# Ranking antibody variants against a HicB family protein

Our starting design was an antibody Fv, modelled across helices and strands of a HicB family protein from Negativicutes. Every structure and outcome here came from calculation, not measurement.

Starting design: VH: QVQLVQSGAEVKKPGSSVKVSCKASGGTRSSAAISWVRQAPGQGLEYLGEVYIKRGITNYNKKFKGRVTITADKSTSTAYMELSSLRSEDTAVYYCARGADSRDENPRDLAYWGQGTMVTVSS VL: DVVMTQSPLSLPVTLGQPASISCRSSQSLVGIFDITLLNWFQQRPGQSPRRLIYKASNRASGVPDRFSGSGSGTDFTLKISRVEAEDVGVYYCMQNRTLQVTFGQGTKLEIK

Target: MKEDLQYYMSLPYREVIEADPSGGFVGHIAELPGCITQAETKTALLDLLDDAKEEWLAAALEDGVAIPEPARAEDYSGRFNLRLPKSLHKDLALTAKMEGVSLNQLAMCLIAGGLKASAAKQ

In silico complex, binder last:
């Protein structure tokens, strides 16, 4: 895909900041290998990281190399194949019938609930 | 091609200050840091600090406890290092060094070096 | 601060023979992206330092292939496969894994 610097700068790249035990902060762009910097304060780090990101992207565009993009919801179809043990499939189908919803609707609710419960434990 | 040109040698008295300049040219990476490193006669290399010319953001070696001040002039692509309250043990060659122009290298690397500036502190 | 310890501090070598210089750090130099932030420099008599190796093993542009770097974590080696007269000088390792950049003491290479 042919895009310019402004396009990539608008993407929601993940900026990761960590305090360094020896003092100061280290920052990097998760999707851009080698896009890293350090500074004494978080504010200085964020400014330097913006500069490093811009220059990383500009250099990659000039070199014509592929630029990683951050993951986005529109990159997913919402469809995948799930293989289940026969007993679980039966339980899911019977439960959906009892509740008056499709098997797909019940599965979606259970997955959403499971993901929410998993996030709350962290 | 990255080039770093430093100001000329200086002779100073104890208690005074010295300001050394480092003009960078030929580089394309504005996020590269300009670092200052000194070497006393017959001794090893000692880091003083760095500056990012674009933003004026600095990091210092804590050993110097505010005696070193590093600044930058973006319009001339020049970094400055000022060392105050000079002592005889500050006699050294002062180098500037710059990070690499390549995105796959660390902007805090010391890829290019100036010619050095001899600072002599004597009464 | 990260202490960088070089050995030997003095290295007399016969012309044409290999040379090996060790550098050890007081803590791991592995940073983000599994990149090892260890550099090697050469300083010929009367000259500014010159970068030889970055990321522990990557040769800088214009550096002869007789120079190689290896190691990971805390133990690093600079090797010269065949020493030439122009290799006389002092060799330094340096880490910039931390904000406080530190150098090894230097290894003086001489032709005996």
């Amino acid at each position: 895909m042919k895009e310019d610097l402004q396009y990539y700068m608008s993407l929601p790249y993940r900026e990761v900041i960590e305090a360094d035990p020896s003092g100061g902060f280290v920052g990097h762009i998760a999707e851009l290998p080698g896009c890293i910097t350090q500074a004494e304060t978080k504010t200085a780090l964020l400014d330097l990281l913006d500069d490093a990101k811009e220059e990383w992207l500009a250099a990659a565009l000039e070199d014509g190399v592929a630029i990683p993009e951050p993951a986005r919801a529109e990159d997913y179809s919402g469809r995948f194949n799930l293989r289940l043990p026969k007993s679980l499939h039966k339980d899911l189908a019977l439960t959906a019938k009892m509740e008056g919803v499709s098997l797909n609707q019940l599965a979606m609710c259970l997955i959403a609930g499971g993901l929410k419960a998993s996030a709350a434990k962290q | 091609q990255v080039q770093l040109v430093q100001s000329g040698a200086e002779v100073k008295k104890p208690g005074s200050s010295v300001k050394v300049s480092c003009k960078a040219s030929g580089g394309t990476r504005s996020s590269a840091a300009i670092s200052w490193v000194r070497q006393a006669p017959g001794q090893g290399l000692e880091y003083l600090g760095e500056v990012y010319i674009k933003r004026g953001i600095t990091n210092y070696n804590k050993k110097f406890k505010g005696r070193v001040t590093i600044t930058a002039d973006k319009s001339t692509s020049t970094a400055y290092m000022e060392l105050s309250s000079l002592r005889s043990e500050d006699t050294a060659v002062y180098y500037c060094a710059r990070g690499a122009d390549s995105r796959d290298e660390n902007p805090r690397d010391l890829a290019y070096w100036g010619q050095g500036t001899m600072v002599t502190v004597s009464s | 601060d990260v202490v960088m310890t070089q050995s030997p501090l003095s290295l007399p070598v016969t012309l044409g023979q290999p040379a090996s210089i060790s550098c050890r750090s007081s803590q791991s130099l592995v940073g983000i992206f599994d990149i090892t932030l260890l550099n090697w420099f050469q300083q010929r008599p009367g000259q500014s330092p010159r970068r030889l190796i970055y990321k522990a093993s990557n040769r800088a542009s214009g550096v002869p292939d007789r120079f190689s770097g290896s190691g990971s974590g805390t133990d690093f080696t600079l090797k010269i496969s065949r020493v030439e007269a122009e290799d006389v000088g002092v060799y330094y390792c340096m880490q910039n894994r931390t904000l406080q950049v530190t150098f090894g003491q230097g290894t003086k290479l001489e032709i005996k």

H: and L: mark the antibody's heavy and light chains, and target residues have no prefix. Numbering is sequential along each chain.

The heavy chain faced acidic helices, with H:S30 and H:S31 at E55, H:K54 and H:R55 around D51, and H:R103 at D63. The light chain lay along the strands and adjoining loops. Each variant was built on the running best, initially this design, and compared with it.

## H:N59H and L:T98Y

H:N59 hydrogen-bonded to the E40 backbone, and L:T98 rested against S22. Changing them to histidine and tyrosine left predicted binding about the same, so neither was kept. The histidine only grazed E40 and the tyrosine lay against D20, suggesting that the original contacts were replaceable.

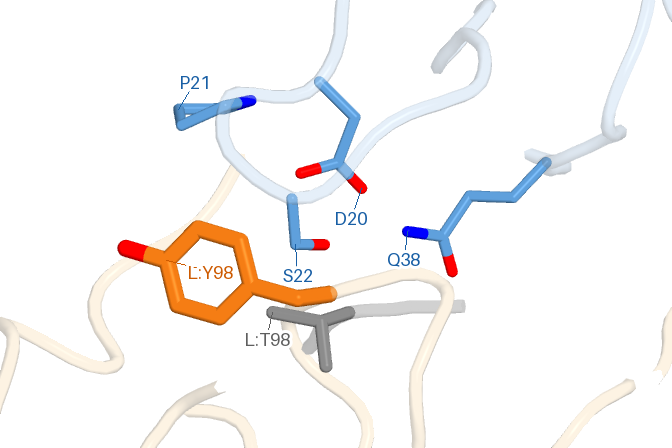
L:T98Y beside D20, P21, S22 and Q38, with the old side chain gray, the new one orange and target residues blue. Each close-up shows one of several predicted models, with close polar atoms joined by dashes; the description keeps to bonds found in a majority of the models.

## H:S30M and H:R55E

H:S30 hydrogen-bonded to E55, while H:R55 formed salt bridges with D47 and D51. Methionine and glutamate in their places were disfavored by the calculation. No reliable pose emerged, but a carboxylate facing aspartates would plausibly be repelled, and methionine lacks serine's hydroxyl.

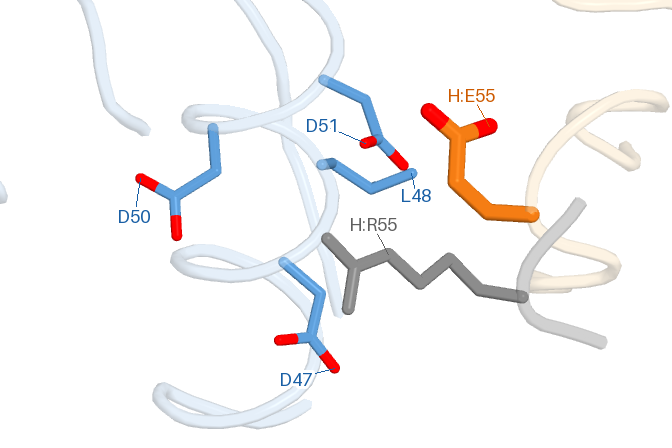
H:R55E with target residues D47, L48, D50 and D51.

## H:R55N and L:N96T

Here the same salt-bridging arginine became asparagine, and L:N96, which skimmed Q38, became threonine. The pair was predicted to diminish binding. The complex could not be modelled with confidence; losing positive charge beside D47 and D51 was a possible cause, though the threonine may have contributed.

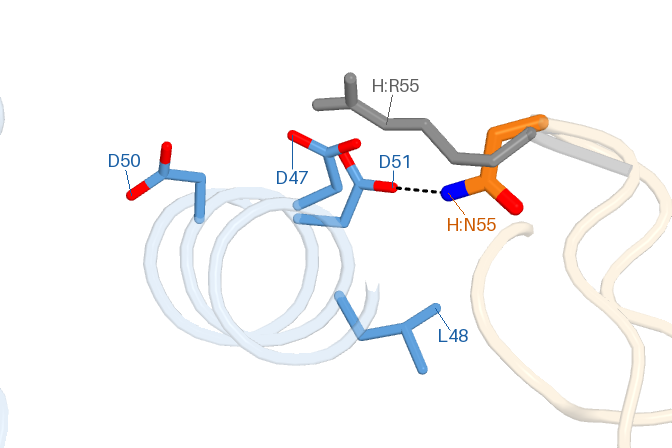
H:R55N shown with D47, L48, D50 and D51.

## L:L99Q

L:L99, nestled against Q38, A39 and E40, was changed to glutamine. This was expected to hurt binding. The new contacts were uncertain, but a polar amide probably made a poor substitute for leucine's nonpolar packing.

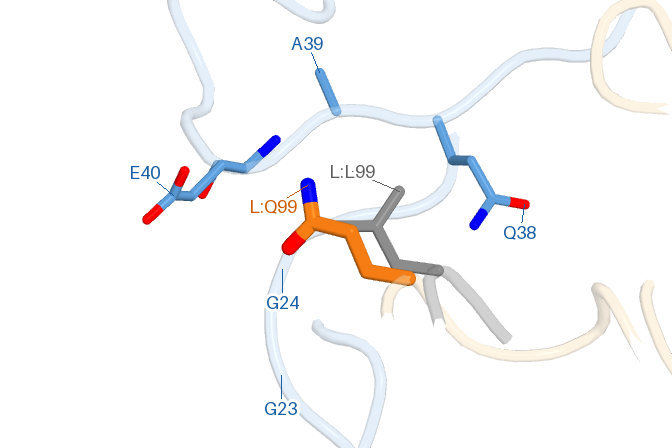
L:L99Q with G23, G24, Q38, A39 and E40.

## H:R55K and H:I57P

Lysine replaced the arginine bridging D47 and D51, and proline replaced H:I57, which lay against A44 and L48. The variant underperformed badly in silico, leaving the start as the running best. It gave no dependable pose. Since lysine preserved the charge, suspicion fell on proline, which can distort a backbone as well as remove packing.

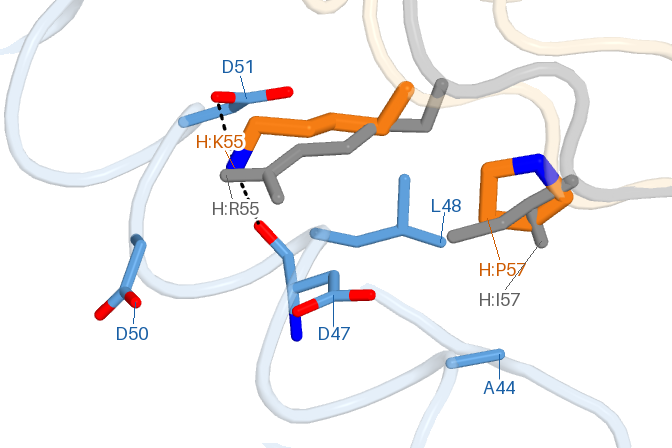
H:R55K and H:I57P with A44, D47, L48 and D51.

## L:F33Q

The ring of L:F33 sat against H28, P33 and G34. Exchanging it for glutamine was predicted to boost binding greatly, and this became the running best. Glutamine still touched H28 and P33, reached I36, and hydrogen-bonded to the G34 backbone. The exposed backbone of this target loop apparently suited a polar partner better than an aromatic ring.

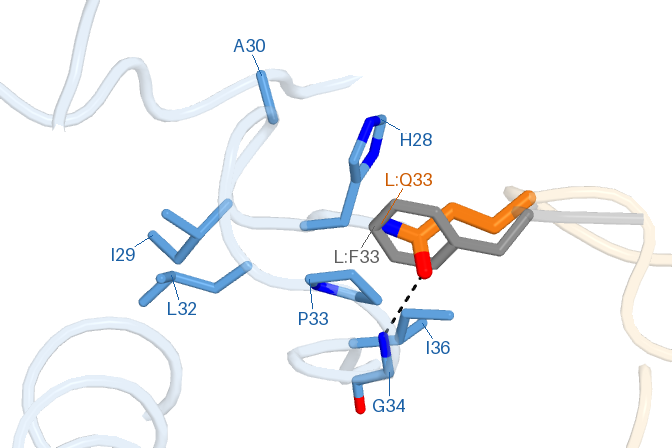
L:F33Q among H28, P33, G34, I36 and their neighbors.

## H:E105F and L:L37F

Neither H:E105 nor L:L37 had a consistent target contact. Phenylalanine at both positions was favored by the calculation, and both were carried forward. L:F37 met I36, while H:F105 just brushed G34. H:P107 also settled against I36 and T37, although H:S30 lost a hydrogen bond to E55. Added nonpolar packing or less negative charge near an acidic target could have explained the gain.

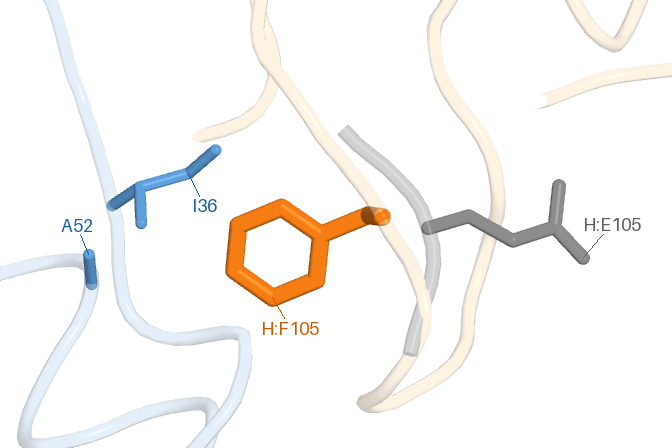
H:E105F with target residues I36 and A52.

## H:S102G and H:N106S

H:S102 had no lasting contact, and H:N106 leaned on I36. Shrinking them to glycine and serine was predicted to improve binding, giving a new running best. The new residues scarcely reached A59 and I36, respectively, but H:F105 now pressed against C35 and W56, and H:S30 regained its bond to E55. Together, the smaller residues may have let the loop seat its phenylalanine more snugly.

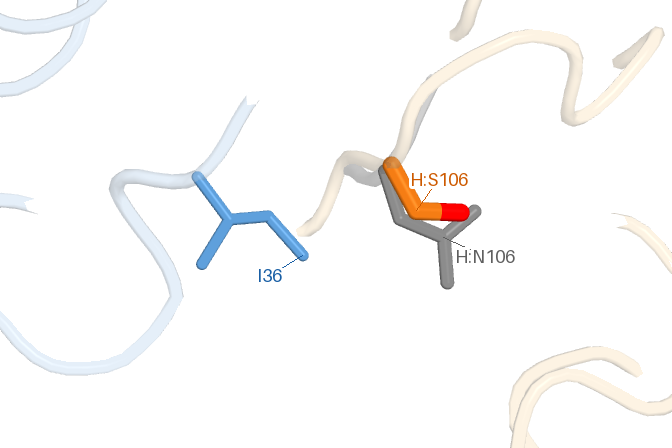
H:N106S beside target residue I36.

## H:T28N and H:R108N

Asparagine replaced both H:T28, which grazed E62, and H:R108, which hydrogen-bonded to Q38. The calculation showed little preference, and the running best stood. H:N28 remained marginal and H:N108 lost the hydrogen bond. A new salt bridge from H:K65 to E40 perhaps compensated.

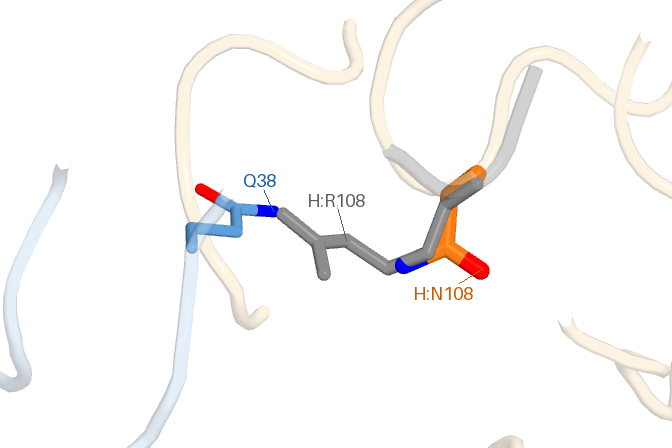
H:R108N beside target residue Q38.

## H:R29K and L:T98H

H:R29 formed a salt bridge with E55, and L:T98 touched S22. With lysine and histidine there, predicted binding hardly moved, and neither was adopted. Lysine touched E55 without the bridge. Histidine kept S22 and hydrogen-bonded to D20, which lost its bridge to L:R97, while H:K65 paired with E40. Gains and losses seemed to cancel.

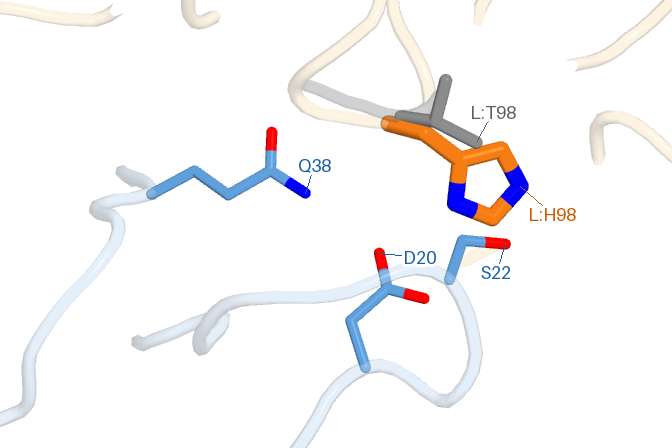
L:T98H with D20, S22 and Q38.

## H:S31A and H:R55K

H:S31, which touched D51 and hydrogen-bonded to E55, became alanine, and H:R55, bridging D47 and D51, again became lysine. The variant performed comparably in silico and was not retained. Alanine kept the backbone bond to E55, though the hydroxyl bonds from H:S30 and H:S31 disappeared. Lysine bridged D51 and bonded to the D47 backbone, and H:K54 gained a bridge to E54. This tolerance of lysine pointed further toward proline as the earlier problem, albeit in a different background.

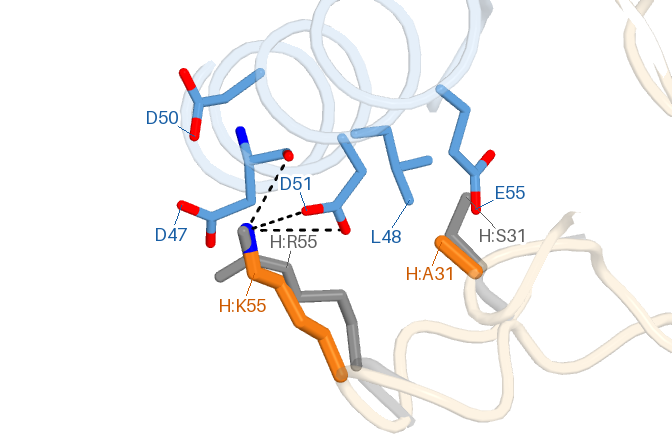
H:R55K and H:S31A with D47, D51, E55 and nearby residues.

## L:Q33N and L:F37N

By now L:Q33 hydrogen-bonded to H28 and the backbones of I29, L32 and G34, while L:F37 rested on I36. Asparagine at both positions was predicted to be roughly neutral, so the running best stayed. L:N33 kept the G34 bond and I36 contact, whereas L:N37 had no stable partner. The bond to G34 may therefore have mattered more than the wider network.

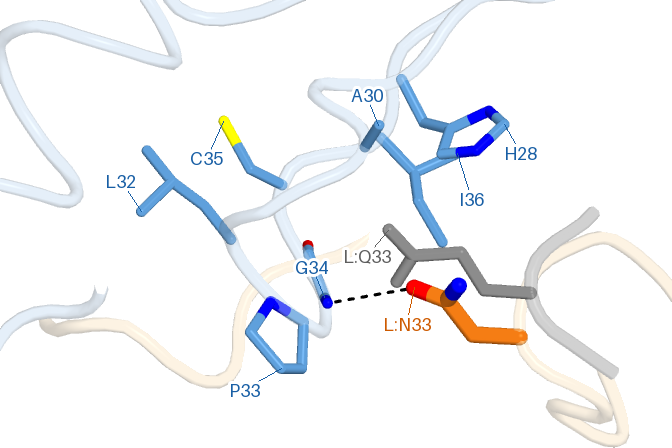
L:Q33N near H28, P33, G34 and I36.

## L:I32V and L:Q33E

L:I32, lying across V26, H28 and I36, became valine, and the hydrogen-bonding L:Q33 became glutamate. Expected binding was essentially unchanged, and neither was kept. Valine covered the same residues. Glutamate lost H28 but still bonded to the G34 backbone in the model, again hinting at the value of that contact.

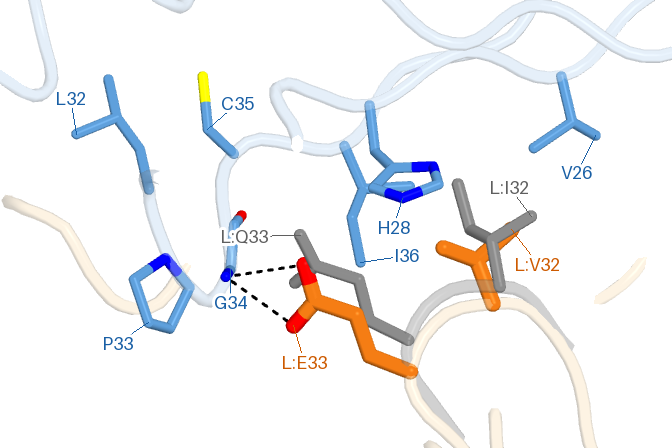
L:Q33E and L:I32V near V26, H28, G34 and I36.

## H:G102E and H:P107L

H:G102 lightly touched A59, and H:P107 lay along I36, T37 and Q38. Glutamate and leucine there were predicted to impair binding and were dropped. Leucine retained proline's partners, glutamate found no steady one, and contacts elsewhere slipped, including that of H:F105 with C35. Added negative charge or an altered loop shape may have been responsible.

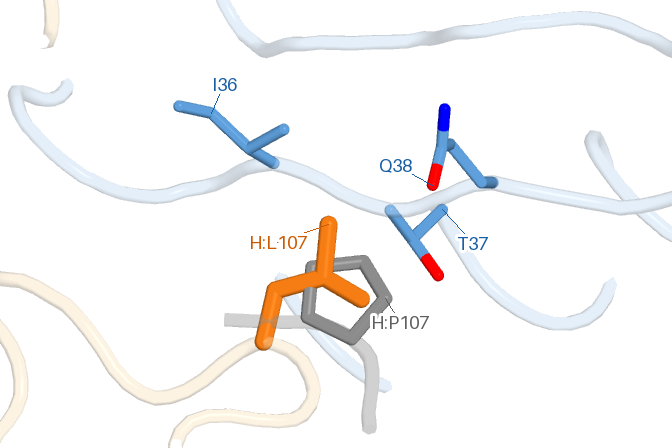
H:P107L alongside I36, T37 and Q38.

## H:R108E and L:L99F

H:R108 hydrogen-bonded to Q38, and L:L99 covered Q38, A39 and E40. The variant with glutamate and phenylalanine underperformed in silico and was set aside. Both new residues kept those partners, so their contacts did not explain the result. Charge reversal and extra bulk were both candidates.

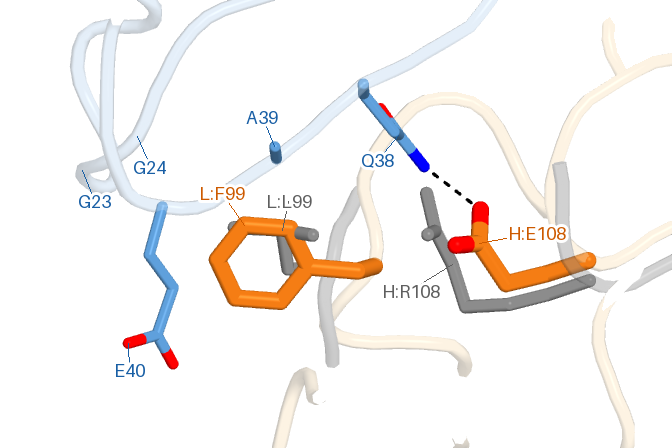
L:L99F and H:R108E with G23, G24, Q38, A39 and E40.

## H:G102I and H:R103W

H:G102, at the edge of A59, became isoleucine. H:R103, which lay over W56, A59 and A60 and bridged D63, became tryptophan. The calculation rated this about level with the running best, which remained. Isoleucine met E55, W56 and A59, and tryptophan preserved arginine's packing while hydrogen-bonding to D63. However, H:F105 lost C35 and A52, possibly offsetting the added contact.

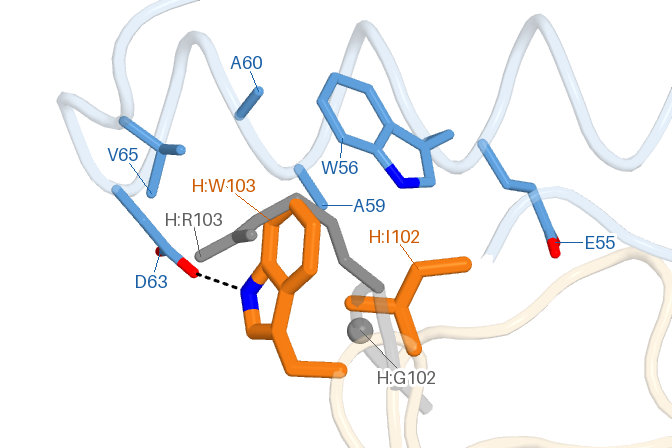
H:R103W and H:G102I with E55, W56, A59, A60 and D63.

## L:I32L and L:R97K

L:I32 contacted V26, H28 and I36, and L:R97 formed a salt bridge with D20. Leucine and lysine made little difference to predicted binding and were not taken up. Leucine added G27, while L:K97 traded the bridge for a bond from its backbone to Q38. Both positions appeared to accept conservative changes.

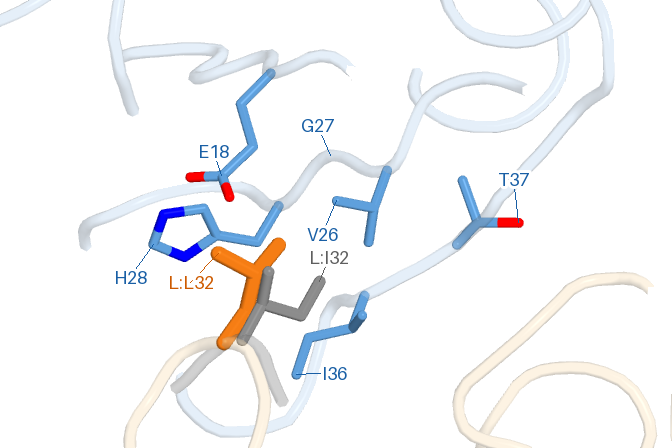
L:I32L near V26, G27, H28 and I36.

## The final design and what the predictions favor

The best design overall carried L:F33Q, L:L37F, H:S102G, H:E105F and H:N106S. It far outperformed the start in silico, and its interface was modelled with confidence.

Final design: VH: QVQLVQSGAEVKKPGSSVKVSCKASGGTRSSAAISWVRQAPGQGLEYLGEVYIKRGITNYNKKFKGRVTITADKSTSTAYMELSSLRSEDTAVYYCARGADGRDFSPRDLAYWGQGTMVTVSS VL: DVVMTQSPLSLPVTLGQPASISCRSSQSLVGIQDITFLNWFQQRPGQSPRRLIYKASNRASGVPDRFSGSGSGTDFTLKISRVEAEDVGVYYCMQNRTLQVTFGQGTKLEIK

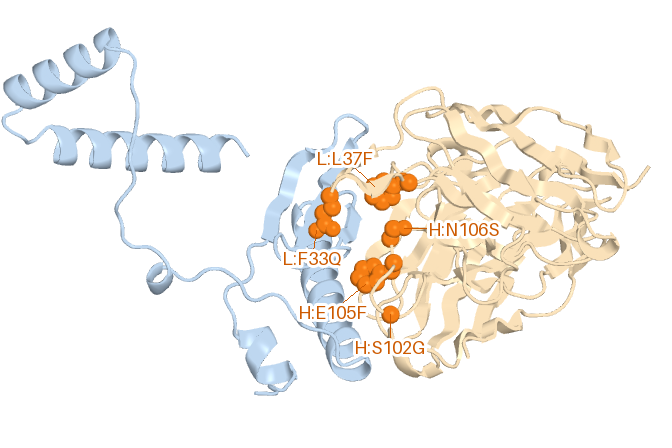
The whole final complex, with the target pale blue, the binder pale orange and side chains that differ from the start as orange spheres.

So what does this target want? Most clearly, the predictions favor a polar side chain at L:33 that can hydrogen-bond to the G34 backbone. They also favor nonpolar packing: an aliphatic residue at L:32 over V26, H28 and I36, and leucine at L:99 against Q38 through E40. Phenylalanine at H:105 against C35, A52 and W56, with small residues at H:102 and H:106, is favored too, though only paired changes support it. Along the acidic helices, the preferred designs offer arginine or lysine at H:55, supported by H:R29, H:K54 and H:R103.

The calculations argue against phenylalanine at L:33 and glutamine at L:99. Less certainly, because the changes came in pairs, they discourage removing the positive charge at H:55, placing proline at H:57, combining H:G102E with H:P107L, and combining H:R108E with L:L99F.